Side-Chain Changes in a Minibinder Against RecX

A tryptophan, flanked by leucines and ringed by arginines and lysines, marks the helical binding site on the target, the regulatory protein RecX from Psychromonas. The binder has 67 residues, with an acidic N-terminal loop and two helices. All structures and binding effects described here are computed, and however reasonable they look, none has been measured.

Target sequence: MFANKPIKIAKDIEGVRRSALWHLSRRDHSQAELLKKLQRKTDNNDWIESVINECLDFNYLNDQRFADSFIRNAQNKGHGPARIQQDLKIKGIGEPLIKKAFAENQFNYIDAAEQLLNNKYNEAIVTTNLKQKAMGFLQAKGHRFDTISLAIEAHNALYPTPSFSSVDEASSLLSKKFKHEITDSKQVNKALRYLVSNGYDYSKSNQAIKLFNQQLADEA

Starting binder sequence: DDDDDDRDDRDPDEIIEILRKRLPNAQPMLIDLRRDGDSSNEDVISSLERRIAIIIDALGRLIAAAQ

Co-folded model of the target and the binder:
Amino acid sequence: MFANKPIKIAKDIEGVRRSALWHLSRRDHSQAELLKKLQRKTDNNDWIESVINECLDFNYLNDQRFADSFIRNAQNKGHGPARIQQDLKIKGIGEPLIKKAFAENQFNYIDAAEQLLNNKYNEAIVTTNLKQKAMGFLQAKGHRFDTISLAIEAHNALYPTPSFSSVDEASSLLSKKFKHEITDSKQVNKALRYLVSNGYDYSKSNQAIKLFNQQLADEA
Amino acid sequence: DDDDDDRDDRDPDEIIEILRKRLPNAQPMLIDLRRDGDSSNEDVISSLERRIAIIIDALGRLIAAAQ
């Protein structure tokens, strides 16, 4: 509501101190985060440096403490390690401290990603369109591809699937759209696109085409 | 997140009132956590103690500046 009001400029170092303590009274900050906020109050770098050093001396600032708390909070929100690392870099936390904070805060990202999927989807994620949506959703949260793949598998385990083999199921889909053997390259590409759009990978789609053709040949 | 307040036009009396309201919320929670004696609360207790110390420091400076 009031984000458009100008920042009141500090007239002395005490104005810089009051601003620092105001921000820190609300929540923990990284040193770089507070520095940026104090730079809006004054161009006097000596004042800023003095106030930051006081906050460090009183333990009102501690980047290791900030990083540990930030990671735990972000993990509980369901964020993945790529996003958490990027956010910590934006807060000015150096790579050695980021690595240390991740090592001290081991977390099951697969379970967290699965829970996000369980909350967002009430069906198995098996079609290409659903897989792309779920991947994009979890990638935006910062999860890695291997985590996303395992989370989708875990989510899908909550939903019964038919007892068909994947290849048999895909071959059955082909019989609904194709009436003749799929042998020329144009028809093969059409069948591949059809199966891939229904969630079958390239390898399974090729196997299904071979099975479909074999089944038609056996009928002759 | 969006919990940062960009307003920096507050007068000292407004800031004093806001900080005074926040202190009563933190102290009862700290007392309850210490009374439990649960060592798993140590990080929460330490965080609350630091926040209270910062609020008291800020209030003391604002009140001194108003005199």

Changes always refer to the binder. Each design is made from and compared with the running best, initially the starting sequence.

1. Asp3→His/Leu19→Ile alters a loop residue with no steady target contact and a first-helix leucine that packs on target Trp22. The pair is computed to be unfavorable. His3 finds no partner and Ile19 still packs on Trp22, so the contacts do not explain the loss.

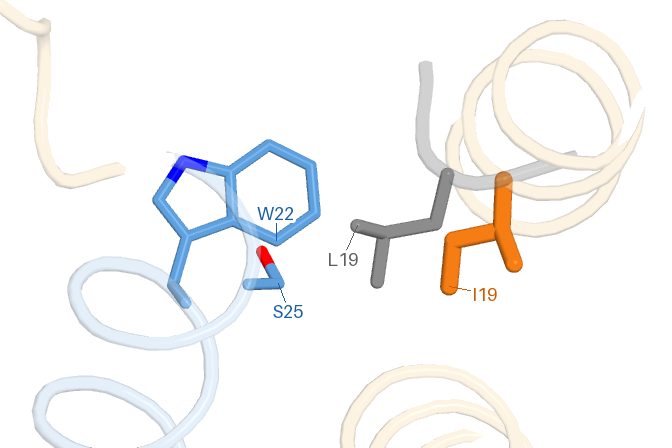
Leu19→Ile beside target Trp22 and Ser25, with the old side chain in gray, the new one in orange and target residues in blue. These views use one predicted model apiece and draw its polar contacts as dashes; the description keeps to bonds found in a majority of the models.

2. Asp5→Thr replaces a loop aspartate that grazes target His23 and Arg26. The design scores level with the running best. Thr5 only brushes Arg26, suggesting that the negative charge contributes little in this arrangement.

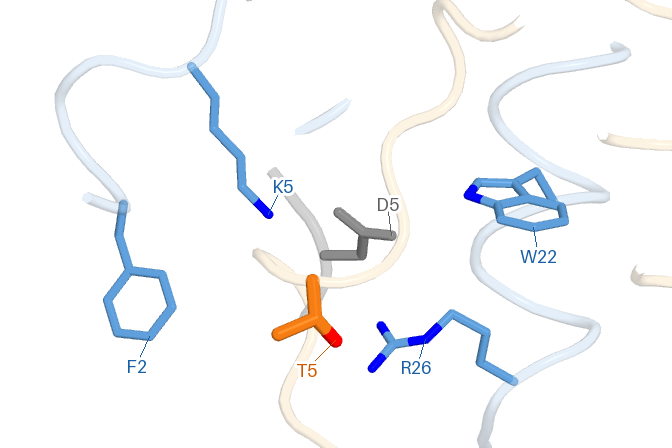
Asp5→Thr with target Lys5, Trp22 and Arg26.

3. Arg10→Glu reverses the charge of a loop residue at the edge of target Trp22. Predicted binding is essentially unchanged. Glu10 makes no steady contact, which may be why it gains nothing from the basic surface nearby.

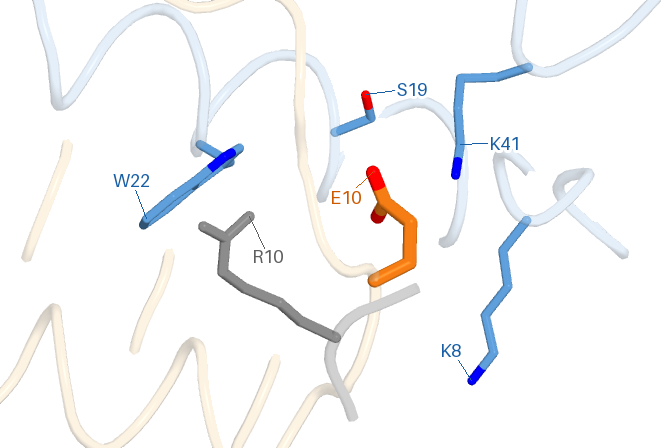
Arg10→Glu with target Lys8, Trp22 and Lys41.

4. Arg7→Ala/Arg50→Trp removes a loop arginine near the like charge of target Lys5 and a second-helix arginine that packs on target Tyr60 and Arg65. The result is expected to be a much weaker binder. No reliable binding pose emerges, so new contacts cannot be assigned. A bulky indole may fit poorly at position 50, but either change could be responsible.

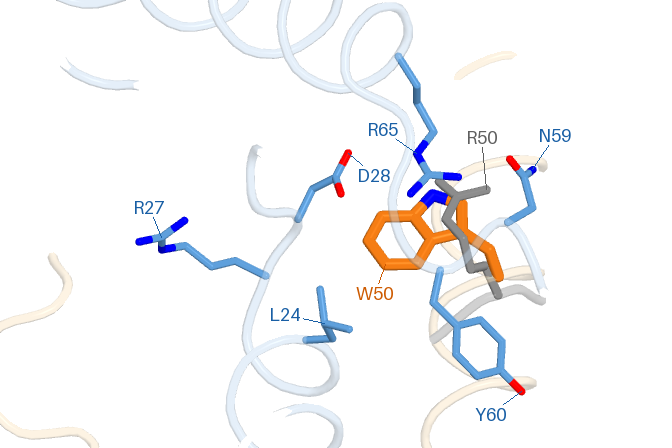
Arg50→Trp with target Asp28, Tyr60 and Arg65.

5. Asp8→Met replaces a loop residue that packs against target Lys41 and forms a salt bridge with it. The change is computed to be neutral. Met8 merely skims target Ile7, while binder Asp6 trades its salt bridge with target Arg40 for a hydrogen bond to target His23. The loop seems able to rearrange its contacts at little cost.

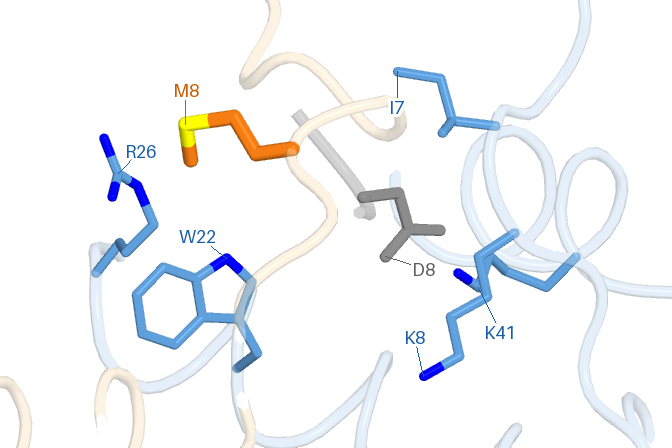
Asp8→Met with target Ile7, Lys8 and Lys41.

6. Asp3→Arg/Arg22→Lys changes a loop residue without a steady partner and a first-helix arginine that hydrogen-bonds to target Ser25, including its backbone, and packs on target Arg26. This design scores about the same as the running best. Neither new residue holds a contact, so the bonds to Ser25 appear dispensable, at least in this combination.

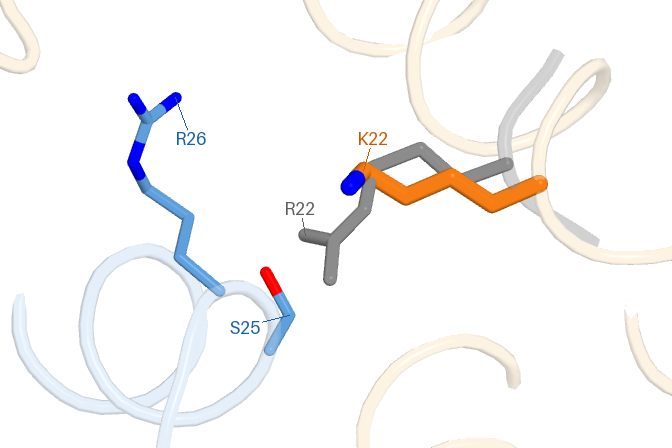
Arg22→Lys with target Ser25 and Arg26.

7. Arg7→Gln removes the loop's positive charge near target Lys5. The predicted stability of the complex hardly moves. Gln7 packs on target Trp22, but binder Asp8 stops packing on target Lys41, and the effects may cancel. That this arginine can be replaced casts some suspicion on Trp50 in design 4, although alanine at position 7 is not tested alone.

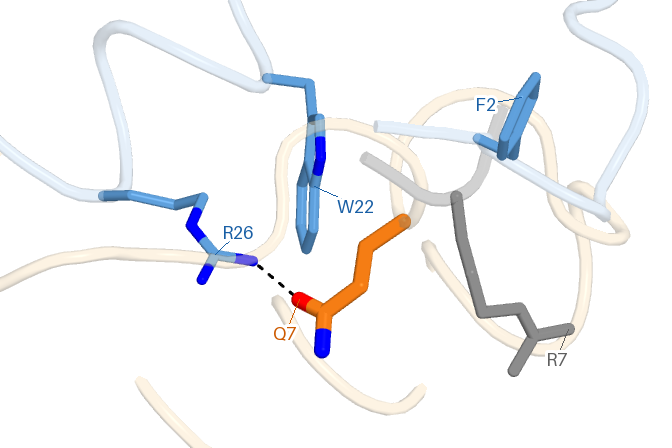
Arg7→Gln with target Phe2, Trp22 and Arg26.

8. Asp9→Glu lengthens a loop side chain in slight contact with target Lys5 and Lys8. Binding is expected to be about as strong as before. Glu9 only grazes Lys8, so the extra reach yields no salt bridge.

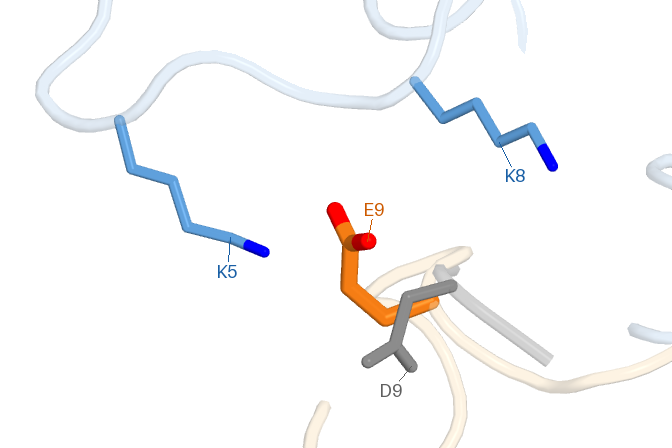
Asp9→Glu with target Lys5 and Lys8.

9. Asp57→His changes a second-helix residue that packs on target Leu21 and hydrogen-bonds to target Tyr60. The change is predicted to stabilize the complex, and this design becomes the running best. His57 retains both interactions and adds packing on target Phe58 and Tyr60. An imidazole ring probably suits this aromatic patch better than a carboxylate because it offers a flat surface while still hydrogen-bonding.

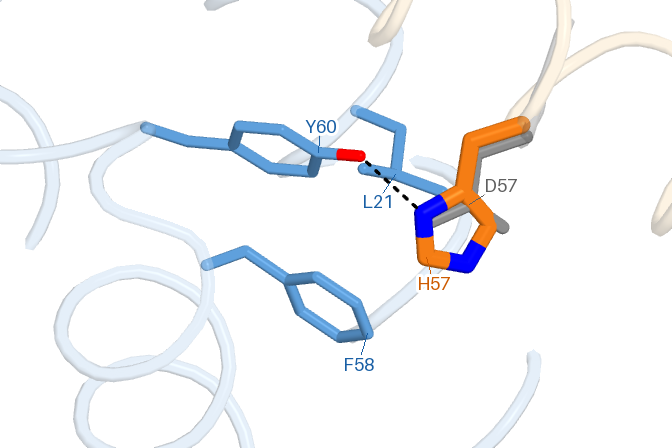
Asp57→His with target Leu21, Phe58 and Tyr60.

10. Arg51→Gln/Ala58→Leu alters two second-helix positions. In the running best, Arg51 hydrogen-bonds to the backbone of target Leu24 and packs on target Arg27, while Ala58 rests on target Leu21. The design scores above the running best, and both changes are carried forward. Leu58 spans target Arg18, Leu21 and Trp22, Gln51 lightly touches target Ser25 and Arg26, and binder Arg50 gains a salt bridge with target Asp28. Fuller hydrophobic packing and less positive charge beside target arginines could both help, but their shares are unresolved.

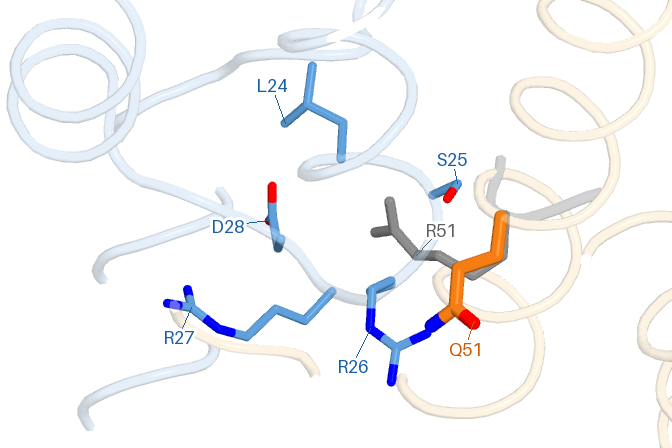
Arg51→Gln with target Leu24, Ser25, Arg26, Arg27 and Asp28.

11. Gln51→Arg/Arg61→Tyr restores arginine at a position barely in contact with target Ser25 and Arg26. It also removes a second-helix arginine that forms a salt bridge with target Glu14 and packs on target Arg17. Together the changes are computed to be unfavorable. Arg51 regains its earlier contacts but lies near the like charge of target Arg65, and the bridge from binder Arg50 to target Asp28 disappears. Tyr61 packs on target Arg17 and Leu21 but cannot form a salt bridge with Glu14. The lost ion pairs may outweigh the added packing.

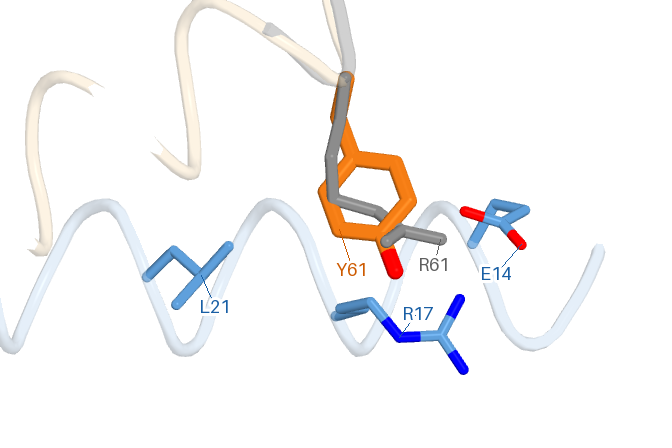
Arg61→Tyr with target Glu14, Arg17 and Leu21.

12. Asp3→Ser/Asp11→Glu changes two loop aspartates, the first without a steady contact and the second just touching target Lys8. The design scores on a par with the running best. Ser3 brushes target Lys5, and Glu11 forms a salt bridge with Lys8. An ion pair on a presumably flexible, solvated loop may be worth little.

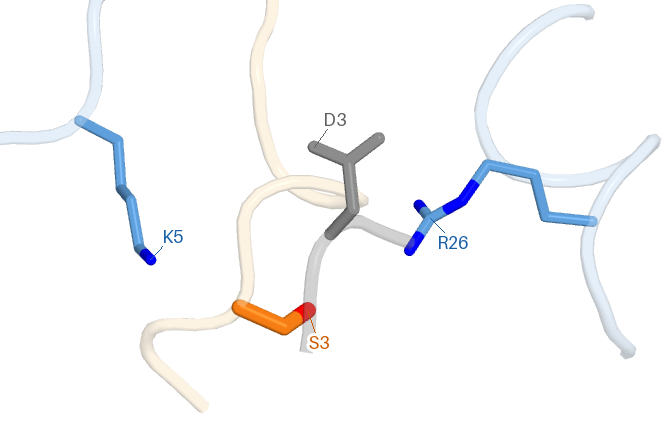
Asp3→Ser with target Lys5 and Arg26.

13. Asp4→Trp/Leu58→Tyr puts aromatic rings in place of a loop residue that skims target Arg26 and the leucine lying across target Arg18, Leu21 and Trp22. The pair is predicted to destabilize the complex severely. Trp4 packs on target Met1, and Tyr58 keeps the leucine's partners. However, binder Leu19 loses its packing on Trp22, and binder Asp8 loses backbone hydrogen bonds with target Lys8 and Lys41. Tyrosine may crowd the area around Trp22, tryptophan may displace the loop, or both.

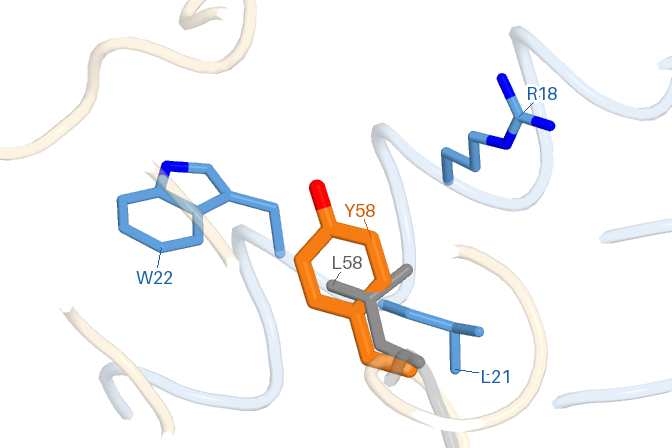
Leu58→Tyr with target Arg18, Leu21 and Trp22.

14. Arg50→Asp/Ile55→Lys changes the second helix, where Arg50 pairs with target Asp28 and packs on target Tyr60 and Arg65, and Ile55 grazes target Ser25. A much weaker binder is expected. The pose shifts, Asp50 has no steady contact, and Lys55 remains at the edge of Ser25. The loop makes new bonds to target Trp22, Arg26 and Lys37, but binder Asp8 loses hydrogen bonds to target Lys8, Ser19 and His23. Loss of the long, positive side chain at position 50 is a plausible cause, though Lys55 could also disturb the binder's own packing.

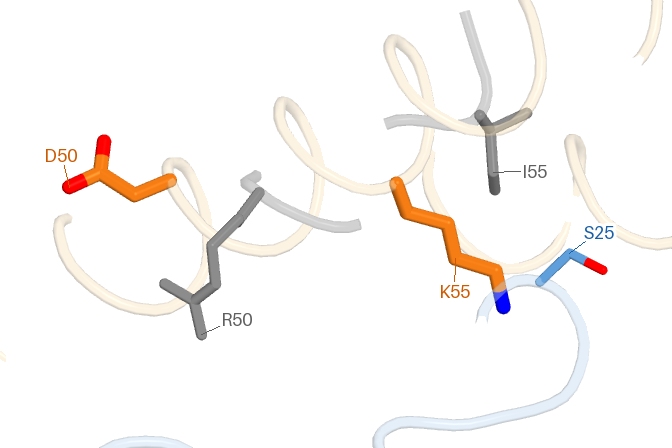
Arg50→Asp/Ile55→Lys near target Ser25, with the old binder laid onto the new pose.

15. Arg22→Trp/Leu62→Trp replaces the arginine that contacts target Ser25 and Arg26 and a second-helix leucine that packs on target Arg18. The design scores below the running best. The new tryptophan at position 22 finds no steady partner, Trp62 still packs on Arg18, and binder Asp8 loses backbone bonds with target Lys8 and Lys41 despite new packing on target Ser19. Since design 6 tolerates losing the Arg22 contacts, added bulk at either position may be the greater problem.

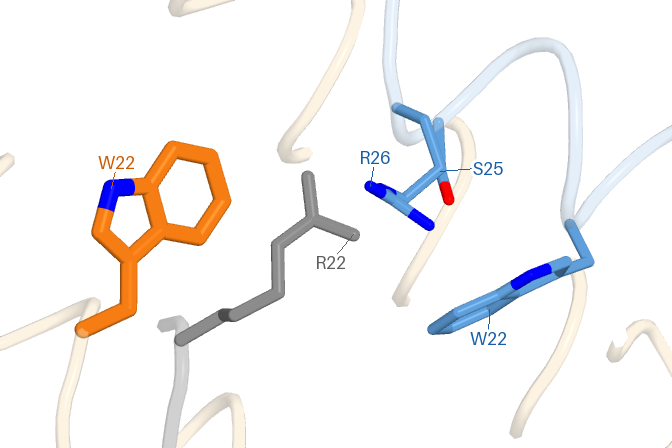
Binder Arg22→Trp with target Trp22, Ser25 and Arg26.

16. Asp5→Glu/Ile54→Ala lengthens a loop residue that now forms a salt bridge with target Arg27 and trims a second-helix residue packed on target Leu21, Leu24, Ser25 and Tyr60. The combination is computed to be favorable, and both changes are kept. Glu5 retains the bridge, packs on Arg27 and adds a backbone hydrogen bond to target His23, while Ala54 keeps only Leu24 and Ser25. Binder Arg50 no longer packs on Tyr60, but binder Arg7, Asp43 and Ser47 gain contacts with target Pro6, Ser69 and Asp28, respectively. Alanine may let the helix settle closer, and glutamate may anchor the loop better, but neither is tested alone.

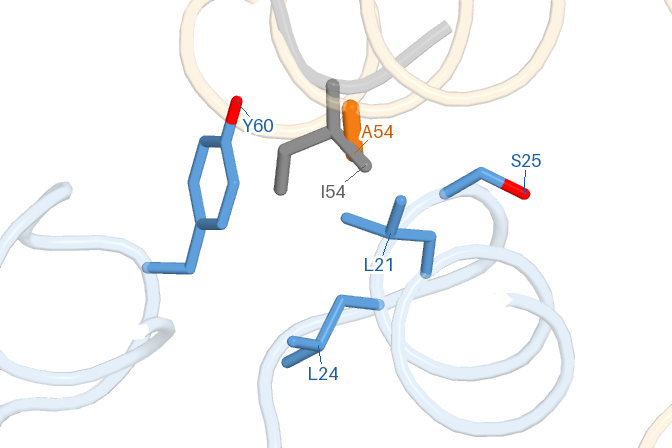
Ile54→Ala with target Leu21, Leu24, Ser25 and Tyr60.

Design 16 is the best overall. It carries Asp5→Glu/Arg51→Gln/Ile54→Ala/Asp57→His/Ala58→Leu, has a confidently modelled interface and scores far above the start.

Final binder sequence: DDDDEDRDDRDPDEIIEILRKRLPNAQPMLIDLRRDGDSSNEDVISSLERQIAAIIHLLGRLIAAAQ

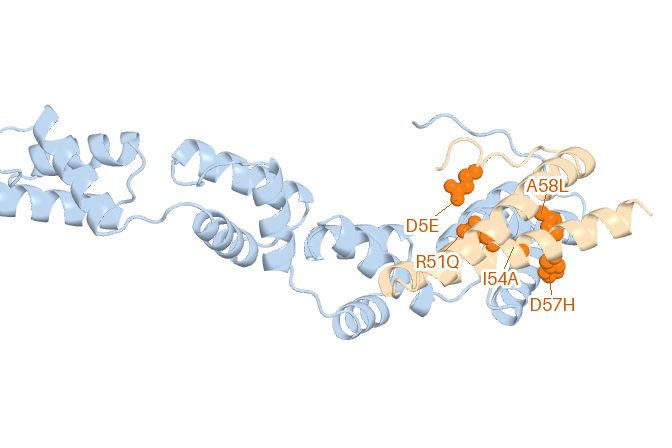
The final complex, with the target in pale blue, the binder in pale orange and side chains that differ from the start as orange spheres.

Against this target, the predictions favor aliphatic packing around target Leu21 and Trp22, supplied by binder Ile15, Ile18, Leu19 and Leu58, with Leu62 on target Arg18. The clearest single preference is at position 57, for a hydrogen-bonding ring against target Phe58 and Tyr60. Paired changes support a small residue at 54, a neutral polar one at 51, and arginines at 50 and 61 facing target Asp28 and Glu14. The loop meets the target's basic residues through Glu5, Asp6 and Asp8, although many of its substitutions make no predicted difference. The predictions disfavor every design that introduces tryptophan or tyrosine (at positions 4, 22, 50, 58, 61 or 62) and both designs that replace Arg50, though each of these results involves two changes at once.